Interviewer: The target is the bacterial sulfurtransferase TusA: MKQLELDARRLLCPLPVIKTQNKVAELSSGDLLKVICTDPGALSDIPAWARIHGHQIVESVEEGDEITITVRVGA

The starting nanobody, numbered sequentially along its chain, is: EVQLVESGGGLVQPGGSLRLSCTTSTSLRIVKDMGWYRQAPGKQRELVASIDDGLNAVYADSMKGRFTISRDNARNTVFLEMNNLTTEDTAVYYCNAYVAVTRRRSLSYWGQGTQVTVSS

Predicted structure:
């Protein structure tokens, strides 16, 4: 089980979710990916993408203008 | 603080049906997504179905047409109707809810799981 970070700050929709999808393709079921974003659209886009593809959102946190979304890769 | 209680699992013969339910204990928080996952022995936990607060459902491909997810937003309860079960459906089924715990933080919560066994 790996825990990784992806810097998607200063990227606008749909780039944070595209980068997340590309990174998850390199990962295995059970791995954790923390995605760091600044576009508030990511709060909607990444969870919706994860649901469709069977991944799980562990947590989302907003601090200042940064958003951190933690995804557990599904099977 | 948020508690999920599953019920409805059990032993059923192939071709049979079961209905799972799961209630979230929060009346003061927004429950965004709710769903069902399962884990068979020796396998990883996999999505079965999920449903958002607007009642939009997503199913894993292998469950399409046999399983139906539904949700009662007033009672914070999610259901899974499972039909035409086979031995490949044997697993522990876990309820999941993605909950806004503060205005700036959302978390996923898991139930303890309910065993579904499909056996002749």
């Amino acid at each position: 089980m790996k825990q990784l970070e992806l810097d998607a700050r200063r990227l606008l929709c749909p780039l944070p979710v595209i980068k997340t999808q590309n990174k998850v393709a390199e990962l295995s079921s059970g791995d954790l990916l923390k995605v760091i974003c600044t576009d508030p659209g990511a709060l909607s886009d990444i969870p919706a993408w994860a649901r469709i593809h069977g991944h799980q959102i562990v947590e989302s946190v907003e601090e200042g203008d940064e958003i951190t979304i933690t995804v557990r890769v599904g099977a | 603080e948020v508690q999920l209680v599953e019920s409805g699992g059990g032993l059923v013969q192939p071709g049979g049906s079961l209905r799972l339910s799961c209630t979230t204990s929060t009346s003061l928080r927004i429950v965004k997504d709710m769903g069902w996952y399962r884990q068979a022995p020796g396998k990883q936990r996999e999505l079965v179905a999920s449903i958002d607060d607007g009642l939009n459902a997503v199913y894993a491909d292998s469950m399409k047409g046999r399983f139906t997810i539904s949700r009662d937003n007033a009672r914070n309860t999610v259901f899974l109707e499972m039909n035409n079960l086979t031995t490949e459906d044997t697993a522990v089924y876990y309820c999941n809810a993605y909950v806004a715990v503060t205005r700036r933080r959302s978390l996923s919560y898991w139930g303890q799981g309910t065993q579904v066994t499909v056996s002749s």

Designer: Every structure and outcome here comes from computational prediction, with nothing measured in a lab.

Interviewer: What does the first trial, p.Leu28Met in the binder's CDR1, do?

Designer: It ranks about level, so the start remains the baseline. Neither leucine nor methionine makes a lasting contact with the target.

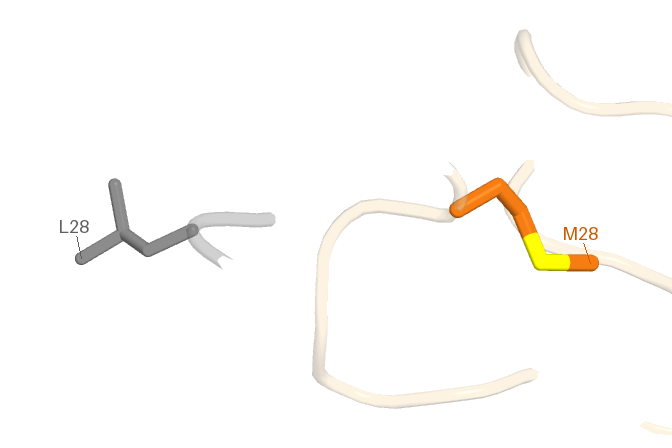
Close-up of p.Leu28Met, old side chain gray and new orange, with no target residue (otherwise blue) near enough to draw. These views use one predicted model apiece and draw its polar contacts as dashes; the description keeps to bonds found in a majority of the models.

Interviewer: What about p.Ser50Asp in CDR2 with p.Arg105Glu and p.Leu107Glu in CDR3?

Designer: That is a large predicted loss, with no reliable binding arrangement. In the baseline, binder Ser50 lies against target Arg51, while binder Arg105 forms a salt bridge with target Glu59, which binder Leu107 also touches. Two new acids beside that glutamate probably repel it.

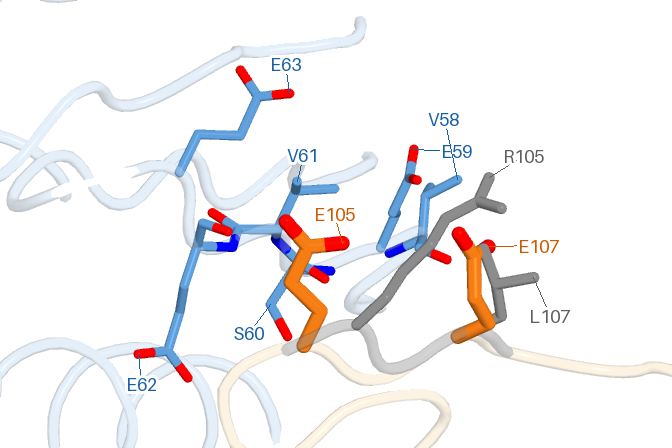
Mutations p.Arg105Glu and p.Leu107Glu, overlaid on the earlier pose beside target Val58 to Glu63.

Interviewer: And p.Val58Thr in CDR2 with p.Ser106Tyr and p.Leu107Met?

Designer: The variant ranks far lower and cannot be placed confidently. Threonine adds polarity where binder Val58 meets target Arg51 and Ile52, and the longer CDR3 side chains may disturb the fit along target Glu59 and Ser60. Their effects cannot be separated.

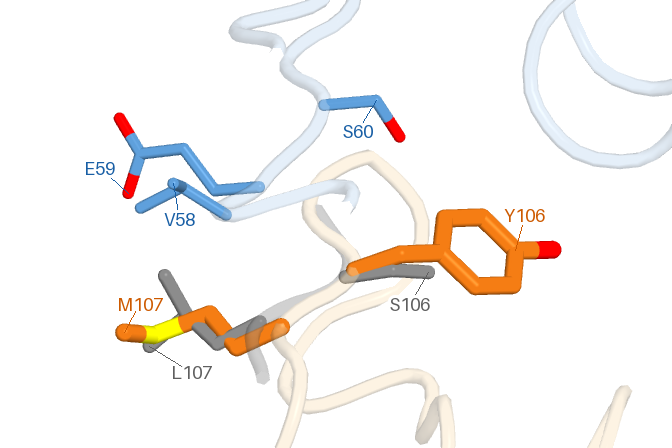
Mutations p.Ser106Tyr and p.Leu107Met near target Val58, Glu59 and Ser60.

Interviewer: How do p.Asp33Gln in CDR1, p.Val58Leu and p.Ser108Val in CDR3 fare?

Designer: The predicted effect is strongly negative, and the pose is uncertain. Glutamine lacks the charge that pairs binder Asp33 with target Arg51, leucine adds bulk near target Ile52, and valine cannot reproduce binder Ser108's side-chain hydrogen bond to the backbone of target Ile57.

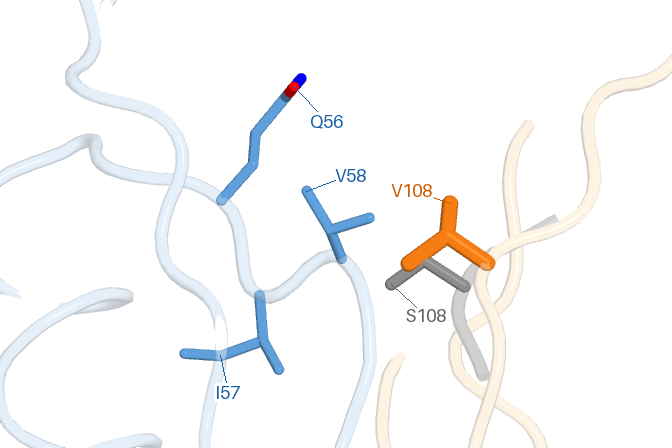
Mutation p.Ser108Val beside target Gln56, Ile57 and Val58.

Interviewer: Suppose p.Asp33Gln comes with p.Asp52Gln in CDR2 and p.Ser108Pro?

Designer: A large predicted loss follows, with no dependable pose. Both aspartates that pair with target Arg51 are gone. Proline also has neither serine's hydroxyl nor a backbone NH, which may spoil the backbone pairing with target Val58.

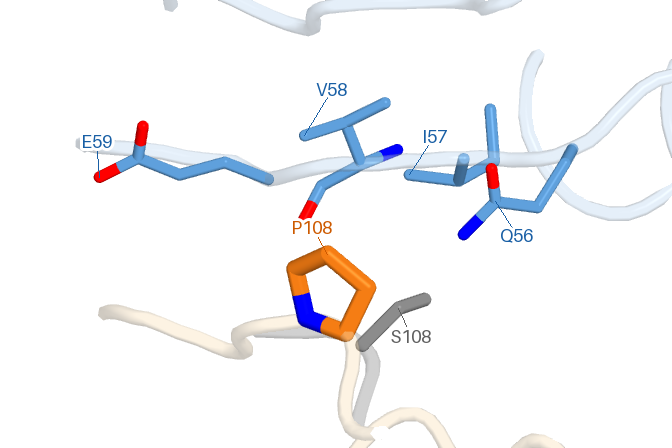
Mutation p.Ser108Pro, overlaid on the earlier pose beside target Gln56 to Glu59.

Interviewer: And p.Ser108Val alone?

Designer: It ranks far lower, and this single mutation suffices to leave the pose unresolved. The likely cause is the missing hydroxyl, which leaves the backbone of target Ile57 without its partner.

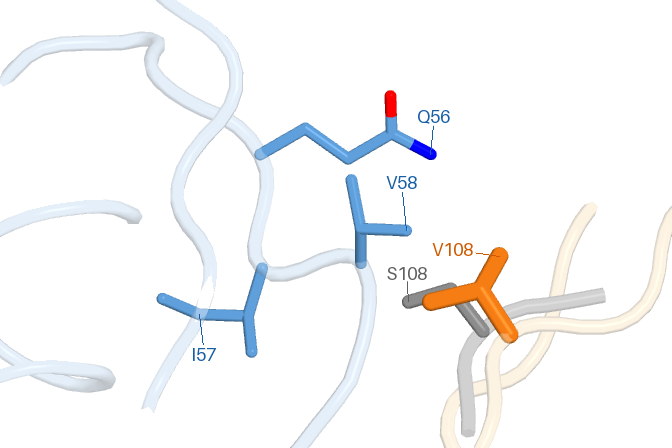
Mutation p.Ser108Val with target Gln56, Ile57 and Val58.

Interviewer: What happens with p.Leu55Gly and p.Ala57Pro in CDR2, plus p.Leu107Val?

Designer: This is a predicted gain, and all three enter the baseline. Binder positions 55 and 57 have no stable target contact before or after, and binder Val107 only grazes target Val58 and Glu59, whereas leucine rests against that glutamate. The contacts don't explain the gain, though glycine and proline might favor a useful loop shape.

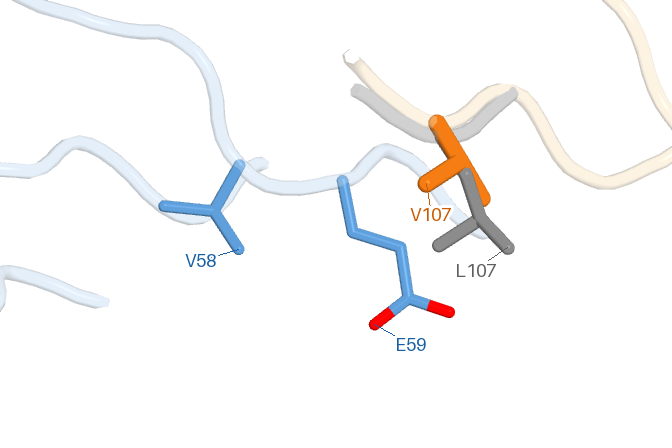
Mutation p.Leu107Val near target Val58 and Glu59.

Interviewer: On that baseline, what does p.Ser108Thr do?

Designer: The predicted effect is positive, so it is kept. Like serine, threonine hydrogen bonds to the backbone of target Ile57 and pairs backbones with target Val58. Its branching may steady an extended strand. Valine has a similar shape, which points to the hydroxyl as the important difference.

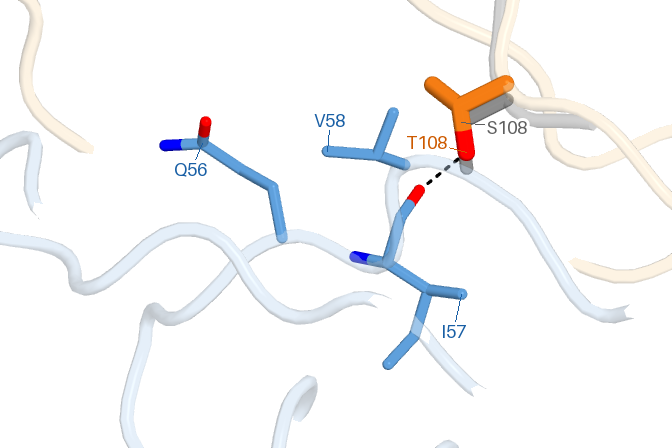
Mutation p.Ser108Thr beside target Gln56, Ile57 and Val58.

Interviewer: How about p.Asp52Asn, p.Val58Ala and, in CDR3, p.Arg104Gly?

Designer: Together they rank lower, and the baseline stands. Binder Asn52 still touches target Arg51, and binder Gly104 keeps the backbone bond with target Glu62, but both salt bridges disappear. Alanine also gives up the contact with target Ile52. Any of these could contribute.

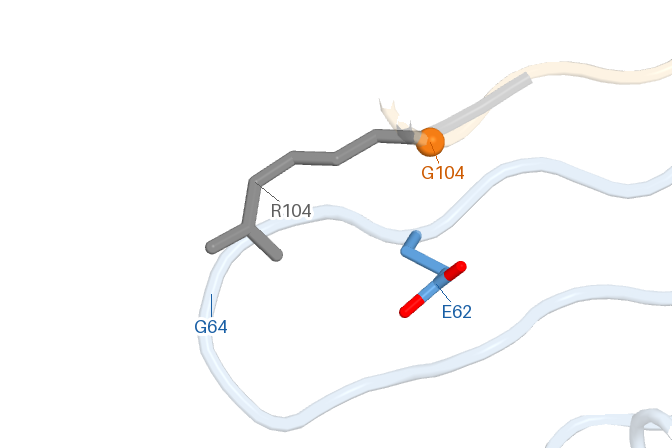
Mutation p.Arg104Gly near target Glu62 and Gly64.

Interviewer: And p.Asn56Tyr in CDR2 with p.Ser106Arg and p.Val107Tyr?

Designer: The predicted loss is large. All three positions keep their contacts, and binder Arg106 even reaches target Leu43, although the binder's framework Tyr37 loses touch with target Gln56. That hardly explains so large a drop.

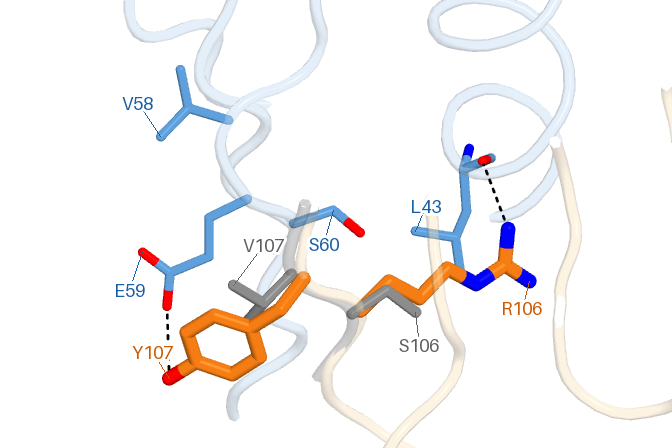
Mutations p.Ser106Arg and p.Val107Tyr with target Leu43 and Val58 to Ser60.

Interviewer: What of p.Asp53Arg and p.Pro57Thr in CDR2, with p.Thr108Ser?

Designer: That design ranks far lower. Binder Arg53 and Thr57 make no persistent target contact, and Ser108 keeps both hydrogen bonds. Target Arg51 gains a salt bridge with binder Asp33 but loses its bond to the backbone of binder Asn56. Undoing the threonine probably costs something, and CDR2 may shift too.

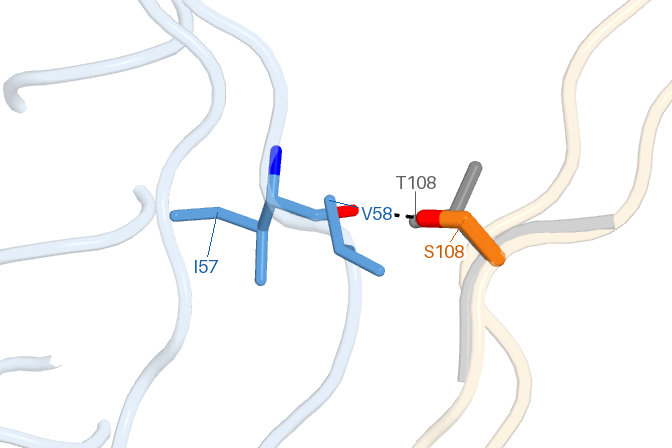
Mutation p.Thr108Ser beside target Ile57 and Val58.

Interviewer: What comes of p.Asp33Ile with p.Ile51Leu and p.Asn56Ser in CDR2?

Designer: It ranks higher and becomes the baseline. Binder Ile33 keeps contact with target Arg51 and adds target Pro47, a plausible partner for a nonpolar side chain. Binder positions 51 and 56 interact as before, while target Arg51 gains a backbone hydrogen bond from binder Ser50 and contact with binder Val58. No single mutation can take the credit.

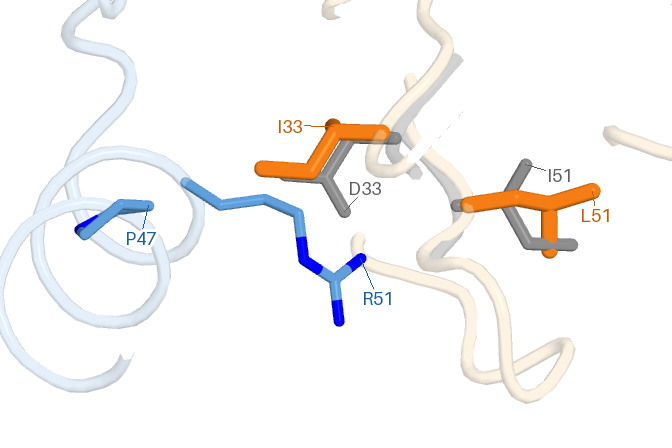
Mutations p.Asp33Ile and p.Ile51Leu near target Pro47 and Arg51.

Interviewer: Within CDR3, how do p.Tyr98Asp, p.Arg104Ser and p.Ser106Thr do?

Designer: Their predicted effect is strongly negative, leaving no trustworthy pose. Binder Tyr98 lies against target Pro47 and Ile57 and hydrogen bonds to target Ser60, a reach that short, charged aspartate probably cannot match. The other mutations may disturb the pairing along target Ser60 and Glu62.

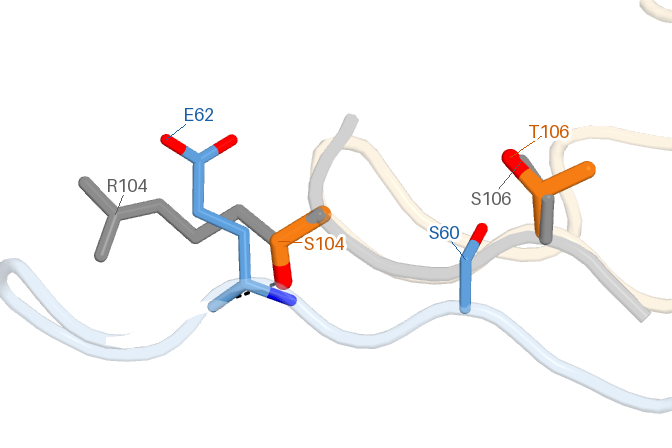
Mutations p.Arg104Ser and p.Ser106Thr beside target Ser60 and Glu62.

Interviewer: And p.Asp52Asn with p.Arg103Phe and p.Ser106Asp in CDR3?

Designer: They bring a large predicted loss and an uncertain pose. Asparagine removes the charge facing target Arg51. Binder Arg103 only brushes target Glu62, but replacing it while adding aspartate makes CDR3 less positive, which may suit the acidic target strand poorly.

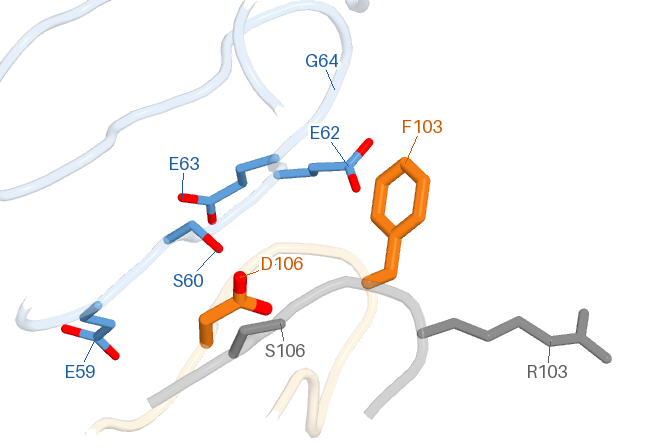
Mutations p.Ser106Asp and p.Arg103Phe, overlaid on the earlier pose near target Glu59, Ser60, Glu62 and Glu63.

Interviewer: What about p.Leu51Asp, p.Tyr98Gln and p.Thr108Val?

Designer: The combination ranks far lower and has no convincing placement. The binder loses Tyr98's ring and Thr108's hydroxyl, both of which plausibly hold target Ile57. Binder Leu51 scarcely meets the target, but a charge there might unsettle the fold.

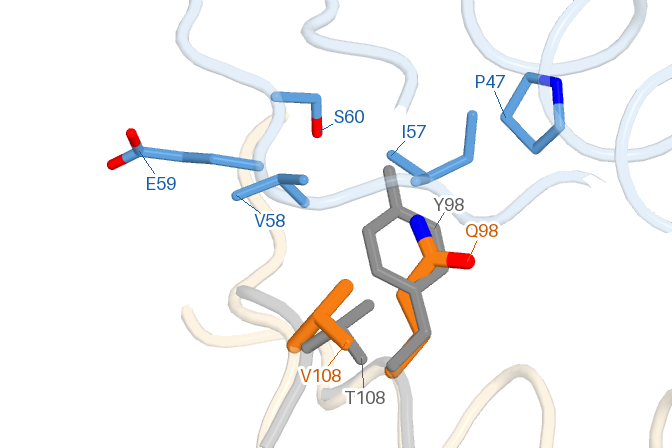
Mutations p.Thr108Val and p.Tyr98Gln, overlaid on the earlier pose near target Pro47 and Ile57 to Ser60.

Interviewer: And p.Thr108Lys by itself?

Designer: The predicted effect is strongly negative, with no reliable pose. Lysine can donate hydrogen bonds, but is probably too long to replace threonine's close link to the backbone of target Ile57.

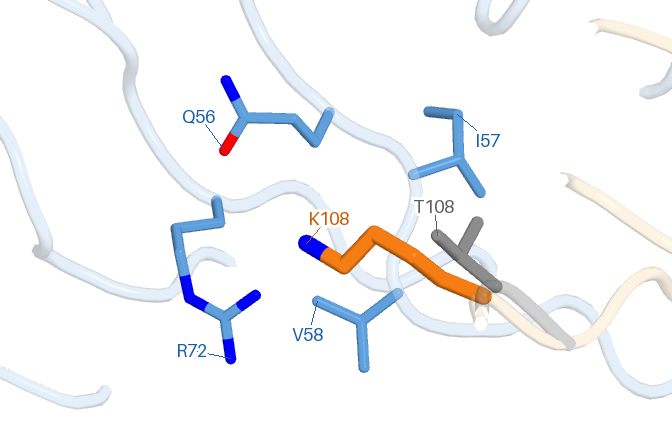
Mutation p.Thr108Lys, overlaid on the earlier pose near target Gln56 to Val58 and Arg72.

Interviewer: Which design is best overall?

Designer: The one carrying p.Asp33Ile, p.Ile51Leu, p.Leu55Gly, p.Asn56Ser, p.Ala57Pro, p.Leu107Val and p.Ser108Thr. It ranks far higher than the start, with a confidently predicted interface.

Its sequence is: EVQLVESGGGLVQPGGSLRLSCTTSTSLRIVKIMGWYRQAPGKQRELVASLDDGGSPVYADSMKGRFTISRDNARNTVFLEMNNLTTEDTAVYYCNAYVAVTRRRSVTYWGQGTQVTVSS

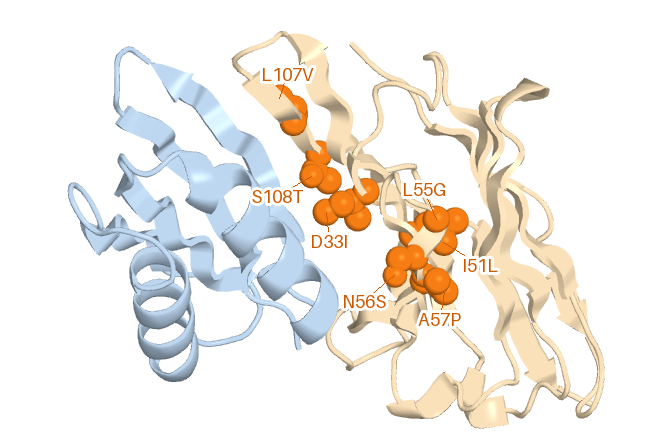
The final complex, target pale blue and binder pale orange, with side chains that differ from the start as orange spheres.

Interviewer: So what does this target want from a binder?

Designer: The predictions favor a CDR3 whose positions 104, 106 and 108 pair backbones with target Glu62, Ser60 and Val58. The clearest preference is a small hydroxyl side chain at binder position 108, threonine above serine.

The other evidence comes from contacts and combined mutations. It favors binder Arg104 and Arg105 beside the target's glutamates, and aromatic Tyr98 and nonpolar Ile33 against target Pro47. Around target Arg51, it favors the binder's acidic Asp52, small polar Ser50 and Ser56, and nonpolar Val58.

In the binder, the predictions argue against valine or lysine at 108 and, less directly, against proline there, added acids in CDR3, bulky residues at 106 and 107, and neutralizing Asp52.